The target, a flavodoxin-like domain-containing protein from the Terrabacteria group: MNKAIVYYSKTGNTDMVANKFKDFDLLRITAESDDPNIKDPKLTNIPKIDSYDYIVFASPVHGFQLSRVMRSYLNQVQHLEGKLIDIFITHFFPFAWMGGDQTLKQMKKLIKSRGGEVRYKTSINWSRRNREATIDEMIKLYHE

The starting design, a 72-residue minibinder: DDDDFDENSPNGKEYKAIMKANTPEKIRVIAASLKEAGIPLTEAGKKRIMDEFFGPKNMAEHVALLKEFLAQ

Co-folded model of the target and the binder:
Amino acid sequence: MNKAIVYYSKTGNTDMVANKFKDFDLLRITAESDDPNIKDPKLTNIPKIDSYDYIVFASPVHGFQLSRVMRSYLNQVQHLEGKLIDIFITHFFPFAWMGGDQTLKQMKKLIKSRGGEVRYKTSINWSRRNREATIDEMIKLYHE
Amino acid sequence: DDDDFDENSPNGKEYKAIMKANTPEKIRVIAASLKEAGIPLTEAGKKRIMDEFFGPKNMAEHVALLKEFLAQ
């Protein structure tokens, strides 16, 4: 089974979590600018995912919602039918209802619009003491 | 499904209100939520959270507002 993490990271938190996964290809999405206010960011690295059977999509939360970079990527992905898909987000705010839950919903909706189905979703609160436990539990779960 | 955000719940309505609010009001809500949760942030943490919400533009002003509201 070919496994990839397809992720965007502005400040390094999402990248740090992605690097804890074993036996996954790490496919980083990049953009010309990481300014979260840019509505339609120009992507400079756009990972190709057709060859992967299992994909983890990961993004920070920016401005109370899904990062514009990950949104732009998911809007141009064409074929997610038949892939196993899990997701995670990173955020620094204290409560998931302040944009974390909405971001997960936005990701699920975009993935579904491309024929995919999200299995597991995780919200990682970077400002909480249980952050490391949450990451460890997610990695165990996503490694089957 | 147990994972769906309910935009019509009290929390969903508060989220919608935050999204319409101006930047000072957004920062006030963030500060109030940090105090409610009992989460202390370092100076680097304050910059990190303002960057995640608002980006690098006007960072000094945003951090100053956050600190002011946290002190209230």
């Amino acid at each position: 089974m070919n496994k990839a993490i397809v992720y965007y990271s502005k400040t390094g938190n999402t990248d740090m979590v992605a690097n804890k996964f074993k036996d996954f290809d790490l496919l980083r999405i990049t953009a010309e600018s990481d300014d979260p206010n840019i509505k339609d960011p120009k992507l400079t690295n756009i990972p190709k995912i057709d060859s992967y059977d299992y994909i983890v999509f990961a993004s920070p939360v920016h401005g109370f919602q899904l990062s514009r970079v990950m949104r732009s990527y998911l809007n141009q992905v064409q074929h997610l039918e038949g892939k196993l898909i899990d997701i995670f987000i990173t955020h620094f705010f204290p409560f998931a209802w302040m944009g974390g839950d909405q971001t997960l919903k936005q990701m699920k909706k975009l993935i579904k619009s491309r024929g995919g189905e999200v299995r597991y979703k995780t919200s990682i609160n970077w400002s909480r003491r249980n952050r490391e436990a949450t990451i460890d539990e997610m990695i165990k779960l996503y490694h089957e | 499904d147990d994972d769906d955000f309910d935009e019509n719940s009290p929390n969903g309505k508060e989220y919608k209100a935050i999204m319409k609010a101006n930047t000072p009001e957004k920062i006030r809500v963030i500060a109030a939520s940090l105090k409610e949760a009992g989460i202390p942030l370092t100076e680097a943490g304050k910059k990190r959270i303002m960057d995640e919400f608002f980006g690098p533009k006007n960072m000094a002003e945003h951090v100053a507002l956050l600190k002011e509201f946290l002190a209230q």

The site centres on hydrophobic target loops bearing Phe64, Phe92, Phe93, Pro94, Phe95, Trp97 and Met98, which the binder meets with three helices. Target Lys10 and Lys108 form salt bridges with binder aspartates. All structures and binding effects here are computed estimates, and none has been tested experimentally. Each candidate makes substitutions in the parent, the best binder so far.

## Candidate 1: position 14

Binder Glu14, in helix 1, lies against target Trp97. What does Glu14Phe do?

The modelled interaction gets weaker, and the parent stays. No reliable pose emerges, so contacts cannot explain why an aromatic ring fares poorly beside this tryptophan.

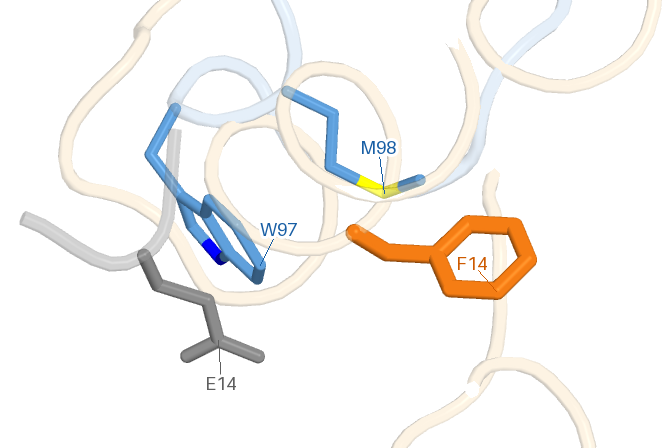
Glu14Phe overlaid on the parent's pose, with the old side chain gray, the new one orange, and target Trp97 and Met98 blue. These views use one predicted model apiece and draw its polar contacts as dashes; the text goes by what most predictions agree on, which may be fewer bonds.

## Candidate 2: positions 14 and 49

Binder Glu14 touches target Trp97, while Ile49 in helix 3 touches target Phe92. How do Glu14Lys and Ile49Ala fare together?

The modelled interaction gets much stronger, making this the new parent. Both positions keep their partners. Binder Ile30 gains target Phe93 and binder Glu52 gains target His62, while binder Tyr15 loses target Met98. Alanine may let helix 3 settle more comfortably, but neither substitution is isolated.

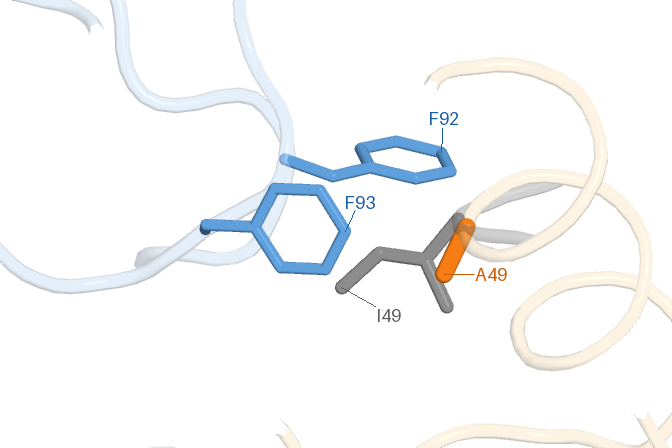
Ile49Ala beside target Phe92 and Phe93.

## Candidate 3: positions 14 and 49

Binder Lys14 and Ala49 rest on target Trp97 and Phe92, respectively. What follows from Lys14Ala with Ala49Ile?

A much weaker modelled interaction results, and the pair is dropped. The binder cannot be placed reliably. Restored bulk at 49, the missing lysine or both could be responsible.

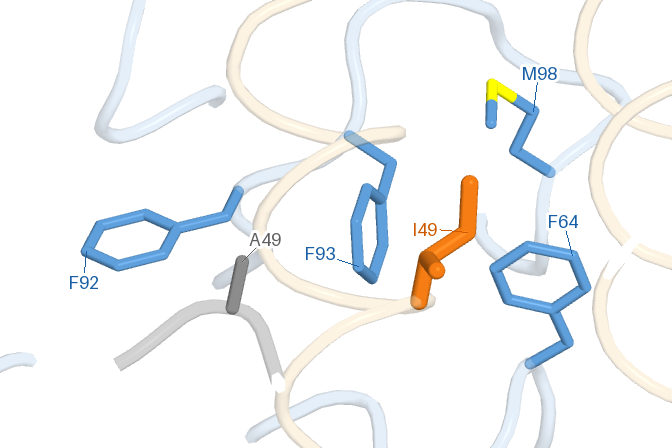
Ala49Ile overlaid on the parent's pose, with target Phe64, Phe92, Phe93 and Met98.

## Candidate 4: position 39

Ile39, in a binder loop, contacts target Pro94, Ser127 and Arg128. Does Ile39Leu matter?

The modelled interaction is about the same, so isoleucine stays. Leucine touches only target Pro94, suggesting that the other contacts contribute little.

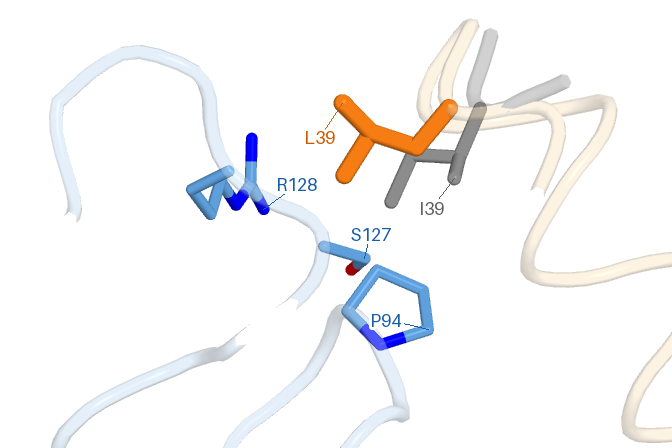
Ile39Leu with target Pro94, Ser127 and Arg128.

## Candidate 5: positions 14 and 54

Binder Lys14 meets target Trp97, and the backbone of Phe54 in helix 3 hydrogen-bonds to target Asn37. What happens with Lys14Met and Phe54Trp?

The pair makes the modelled interaction much weaker and is not kept. Without a dependable pose, lost charge at 14 and added bulk at 54 both remain possible causes.

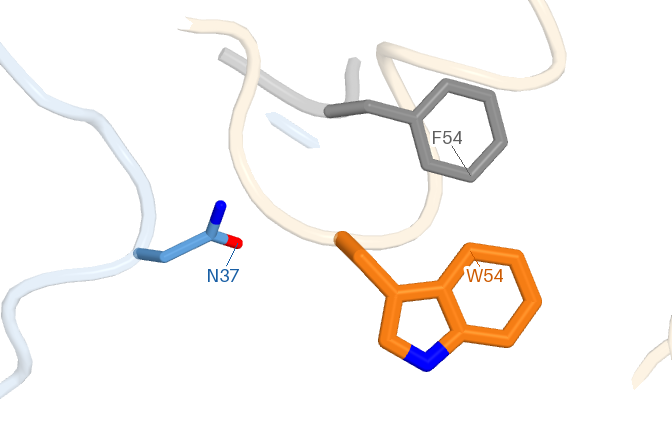
Phe54Trp overlaid on the parent's pose, near target Asn37.

## Candidate 6: positions 37 and 52

Binder Ala37, in helix 2, touches target Pro94, and Glu52, in helix 3, touches target His62. What do Ala37Met and Glu52Met bring?

The modelled interaction weakens, leaving the parent in place. Binder Met37 reaches target Pro94 and Phe95, while binder Met52 contacts target Phe92 and forms a backbone hydrogen bond with target Gly63. Binder Arg48 loses its hydrogen bond to target Asn13. These mixed changes offer no clear explanation.

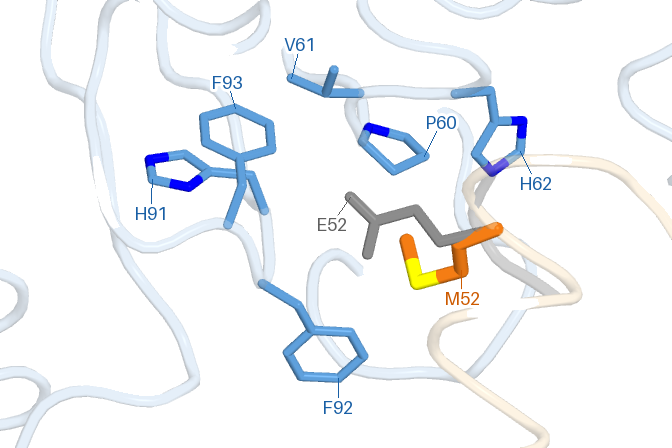
Glu52Met among target Val61, His62, His91, Phe92 and Phe93.

## Candidate 7: position 53

Binder Phe53, in helix 3, sits against target Gly63, Phe64 and Phe93. What is the effect of Phe53Ala?

This substitution alone makes the modelled interaction much stronger and is carried forward. Alanine still touches target Phe64 and Phe93. Binder Val29, Leu41 and Glu52 gain target Trp97, Phe92 and His91, respectively, while binder Arg48 and Glu52 lose target Asn13 and His62. The large ring probably kept the surrounding surfaces from fitting together.

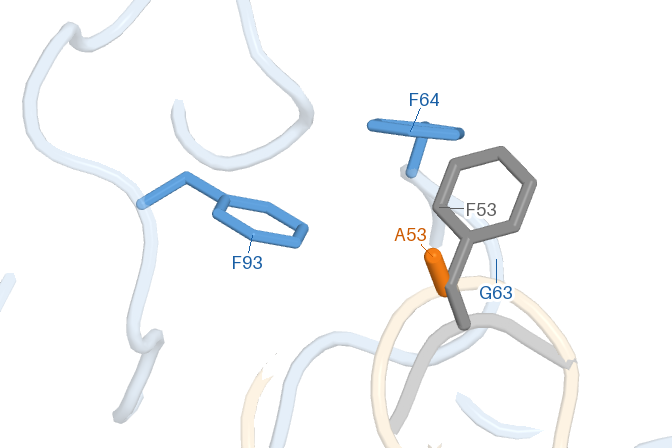
Phe53Ala with target Gly63, Phe64 and Phe93.

## Candidate 8: positions 3 and 18

Asp3, in the binder's opening loop, forms a salt bridge with target Lys121, and Ile18 in helix 1 contacts target Phe64 and Trp97. How do Asp3Glu and Ile18Leu compare?

Little changes in the modelled interaction, and the parent remains. Leucine keeps the aromatic partners, while glutamate only grazes the lysine. Binder Ser33 gains target Pro94, and binder Val29 loses target Trp97. Either aliphatic shape seems acceptable at 18.

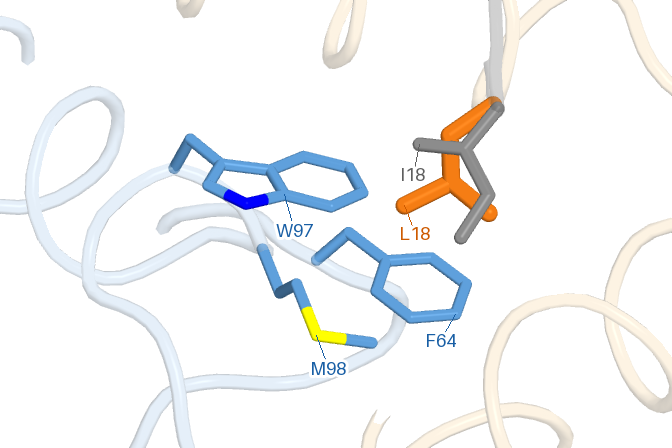
Ile18Leu beside target Phe64, Trp97 and Met98.

## Candidate 9: positions 36 and 45

Binder Glu36, in helix 2, lies on target Phe95, while Gly45, in helix 3, just brushes target Phe92. What comes of Glu36Thr with Gly45Val?

The modelled interaction holds roughly steady, and neither is adopted. Threonine keeps target Phe95 and valine packs against target Phe92. Binder Asp3, Leu41 and Glu52 lose target Lys121, Phe92 and Val61, respectively, perhaps offsetting the added packing.

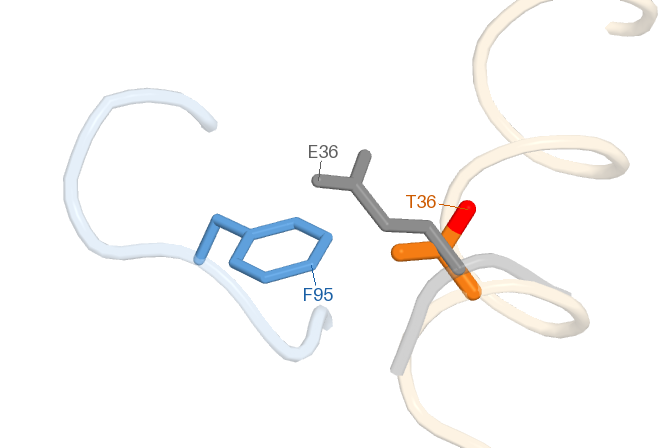
Glu36Thr next to target Phe95.

## Candidate 10: position 36

The parent's Glu36 still contacts target Phe95. What does Glu36His do there?

The modelled interaction becomes much weaker, so glutamate stays. There is no trustworthy pose to interpret. Since threonine is tolerated in candidate 9, histidine's rigid ring seems a likelier problem than lost charge.

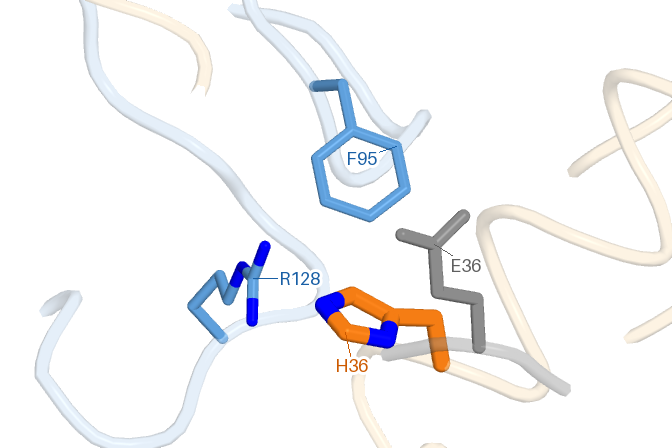
Glu36His overlaid on the parent's pose, with target Phe95 and Arg128.

## Candidate 11: positions 14 and 48

Binder Lys14 touches target Trp97, and Arg48 in helix 3 touches target Phe92. Where do Lys14Tyr and Arg48Leu lead?

They give a far weaker modelled interaction and are discarded. The pose is uncertain, as in every candidate with an uncharged residue at 14. That pattern hints that charge helps there, though Arg48Leu may also contribute.

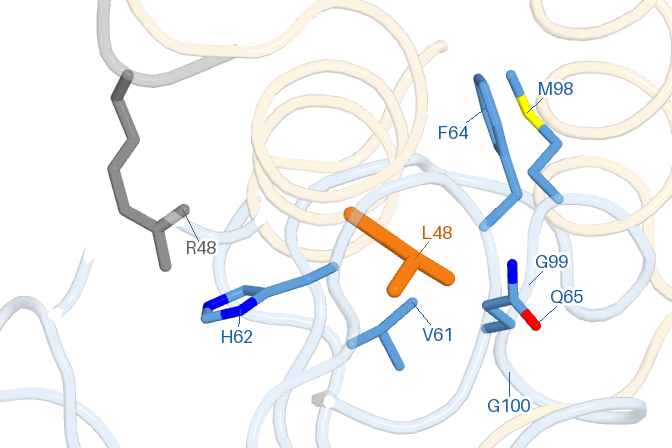
Arg48Leu overlaid on the parent's pose, with target residues including His62, Phe64, Gln65 and Met98.

## Candidate 12: positions 5 and 48

Phe5, in the binder's opening loop, contacts target Asp101 and Gln102, and its backbone hydrogen-bonds to target Lys105. Binder Arg48 rests on target Phe92. What about Phe5Glu with Arg48Glu?

The modelled interaction hardly moves, and the parent is retained. Binder Glu5 forms a salt bridge with target Lys105, and binder Glu48 hydrogen-bonds to target Asn13 while keeping Phe92. These gains may be balanced by losing the ring's packing and binder Asp4's salt bridge to target Lys108.

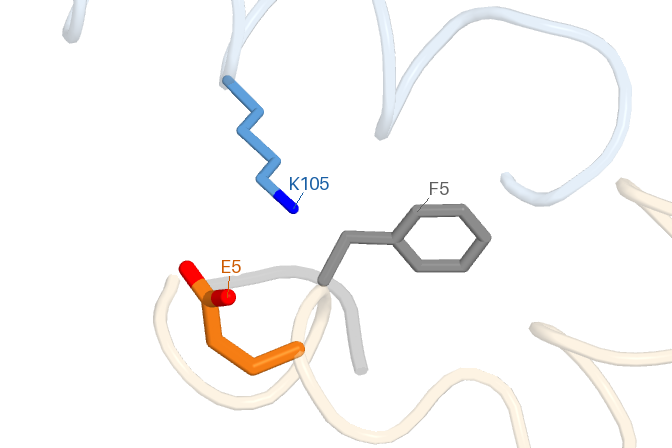
Phe5Glu near target Lys105, with the parent overlaid on the new pose.

## Candidate 13: positions 33 and 34

In binder helix 2, Ser33 touches target Phe95 and Met98, and Leu34 touches target Pro94. How do Ser33Ala and Leu34Phe fare?

The modelled interaction gets stronger, and this candidate becomes the parent. Alanine adds target Pro94 to its contacts, and phenylalanine adds target Phe92 and Phe93. Binder Val29, Ala49 and Glu52 lose target Trp97, Phe93 and Val61, respectively. Fuller hydrophobic coverage of the loop plausibly outweighs those losses, though each substitution's share is unknown.

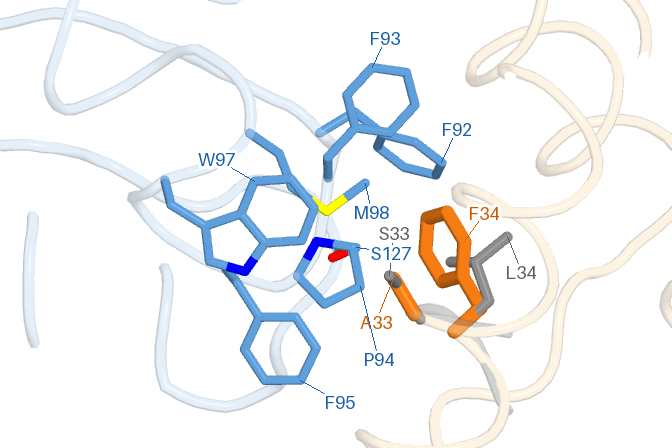
Ser33Ala and Leu34Phe with target Phe92, Phe93, Pro94, Phe95 and Met98.

## Candidate 14: position 54

Binder Phe54 hydrogen-bonds through its backbone to target Asn37. Does Phe54Leu make a difference?

The modelled interaction stays about level, so the parent stands. The hydrogen bond persists and apparently needs no ring. Binder Ala49, Glu52 and Pro56 gain target Phe93, Val61 and Asp35, respectively, without evident benefit.

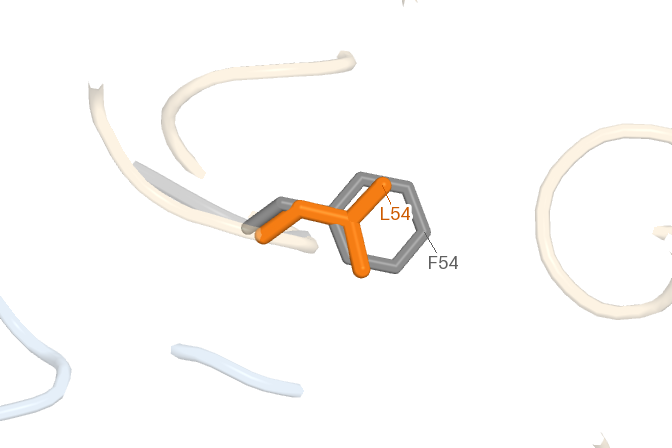
Phe54Leu, with no target residue close enough to be drawn.

## Candidate 15: position 37

Binder Ala37 now touches target Pro94 and Phe95. What does Ala37Ser change?

It leaves the modelled interaction much as it was and is not adopted. Serine keeps the same partners, probably because it is close to alanine in size.

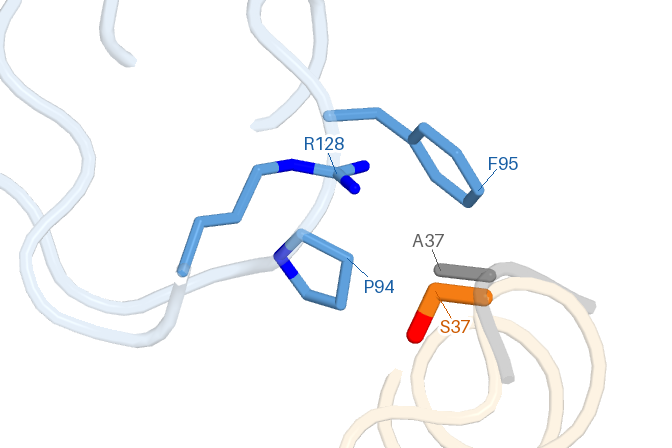
Ala37Ser beside target Pro94, Phe95 and Arg128.

## Candidate 16: positions 4 and 49

Asp4, in the binder's opening loop, forms a salt bridge with target Lys108, and binder Ala49 meets target Phe92. What results from Asp4Glu with Ala49Tyr?

The modelled interaction weakens sharply, and both are dropped. Glutamate finds no steady partner, while tyrosine contacts target Phe92 and Phe93. Binder Glu52 and Ala53 lose target Phe93 and Phe64, respectively, and binder Phe5 trades packing against target Trp97 for Lys105. Crowding by tyrosine seems the likelier cause, since candidate 12 loses the same salt bridge without net harm.

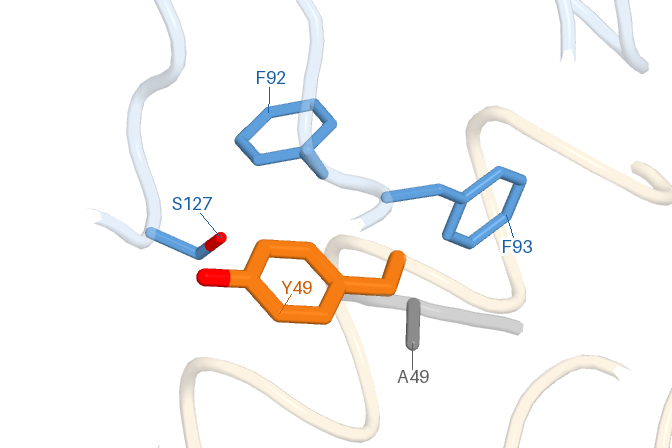
Ala49Tyr with target Phe92, Phe93 and Ser127.

## Candidate 17: position 52

Binder Glu52 contacts target His91, Phe92 and Phe93 and hydrogen-bonds to the backbones of target Gly63 and Phe92. How does Glu52Phe compare?

No appreciable change appears in the modelled interaction, and the parent stays. Phenylalanine keeps the backbone bond to target Gly63 and lies against target His62 and Phe92, while binder Ala37 loses target Phe95. Ring packing may compensate for the lost hydrogen bond.

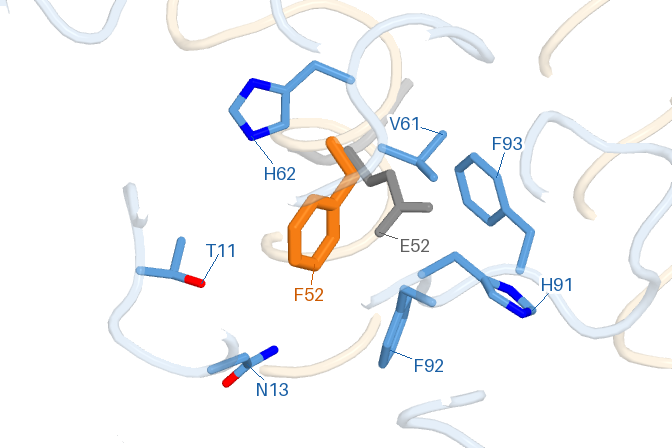
Glu52Phe among target residues including His62, His91, Phe92 and Phe93.

## What this target wants

The best design overall is candidate 13: DDDDFDENSPNGKKYKAIMKANTPEKIRVIAAAFKEAGIPLTEAGKKRAMDEAFGPKNMAEHVALLKEFLAQ

It carries Glu14Lys, Ser33Ala, Leu34Phe, Ile49Ala and Phe53Ala. Its interface is confidently predicted, and its modelled interaction is much stronger than the starting design's.

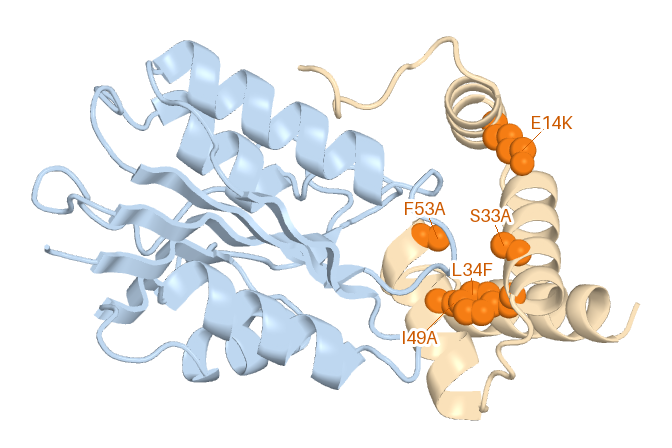
The final complex, with the target pale blue, the binder pale orange and side chains that differ from the start as orange spheres.

The predictions favor a hydrophobic face that leaves room for the target's aromatic loops. Binder Tyr15, Ile18, Met19 and Ile30 cover target Phe64, while binder Ala33, Phe34 and Ala37 cover the target stretch from Phe92 to Phe95. Alanine is favored at binder position 53 and probably at 49. Lysine is the best-supported choice at 14, beside target Trp97, though it is never tested alone.

Binder positions 52 and 54 supply backbone hydrogen bonds and accept some side-chain variation. Binder aspartates pair with target lysines at the rim, although individual salt bridges appear dispensable. The predictions argue against phenylalanine at binder positions 14 and 53 and histidine at 36. Less directly, they also disfavor bulk at 49, other uncharged residues at 14, and paired methionines at 37 and 52.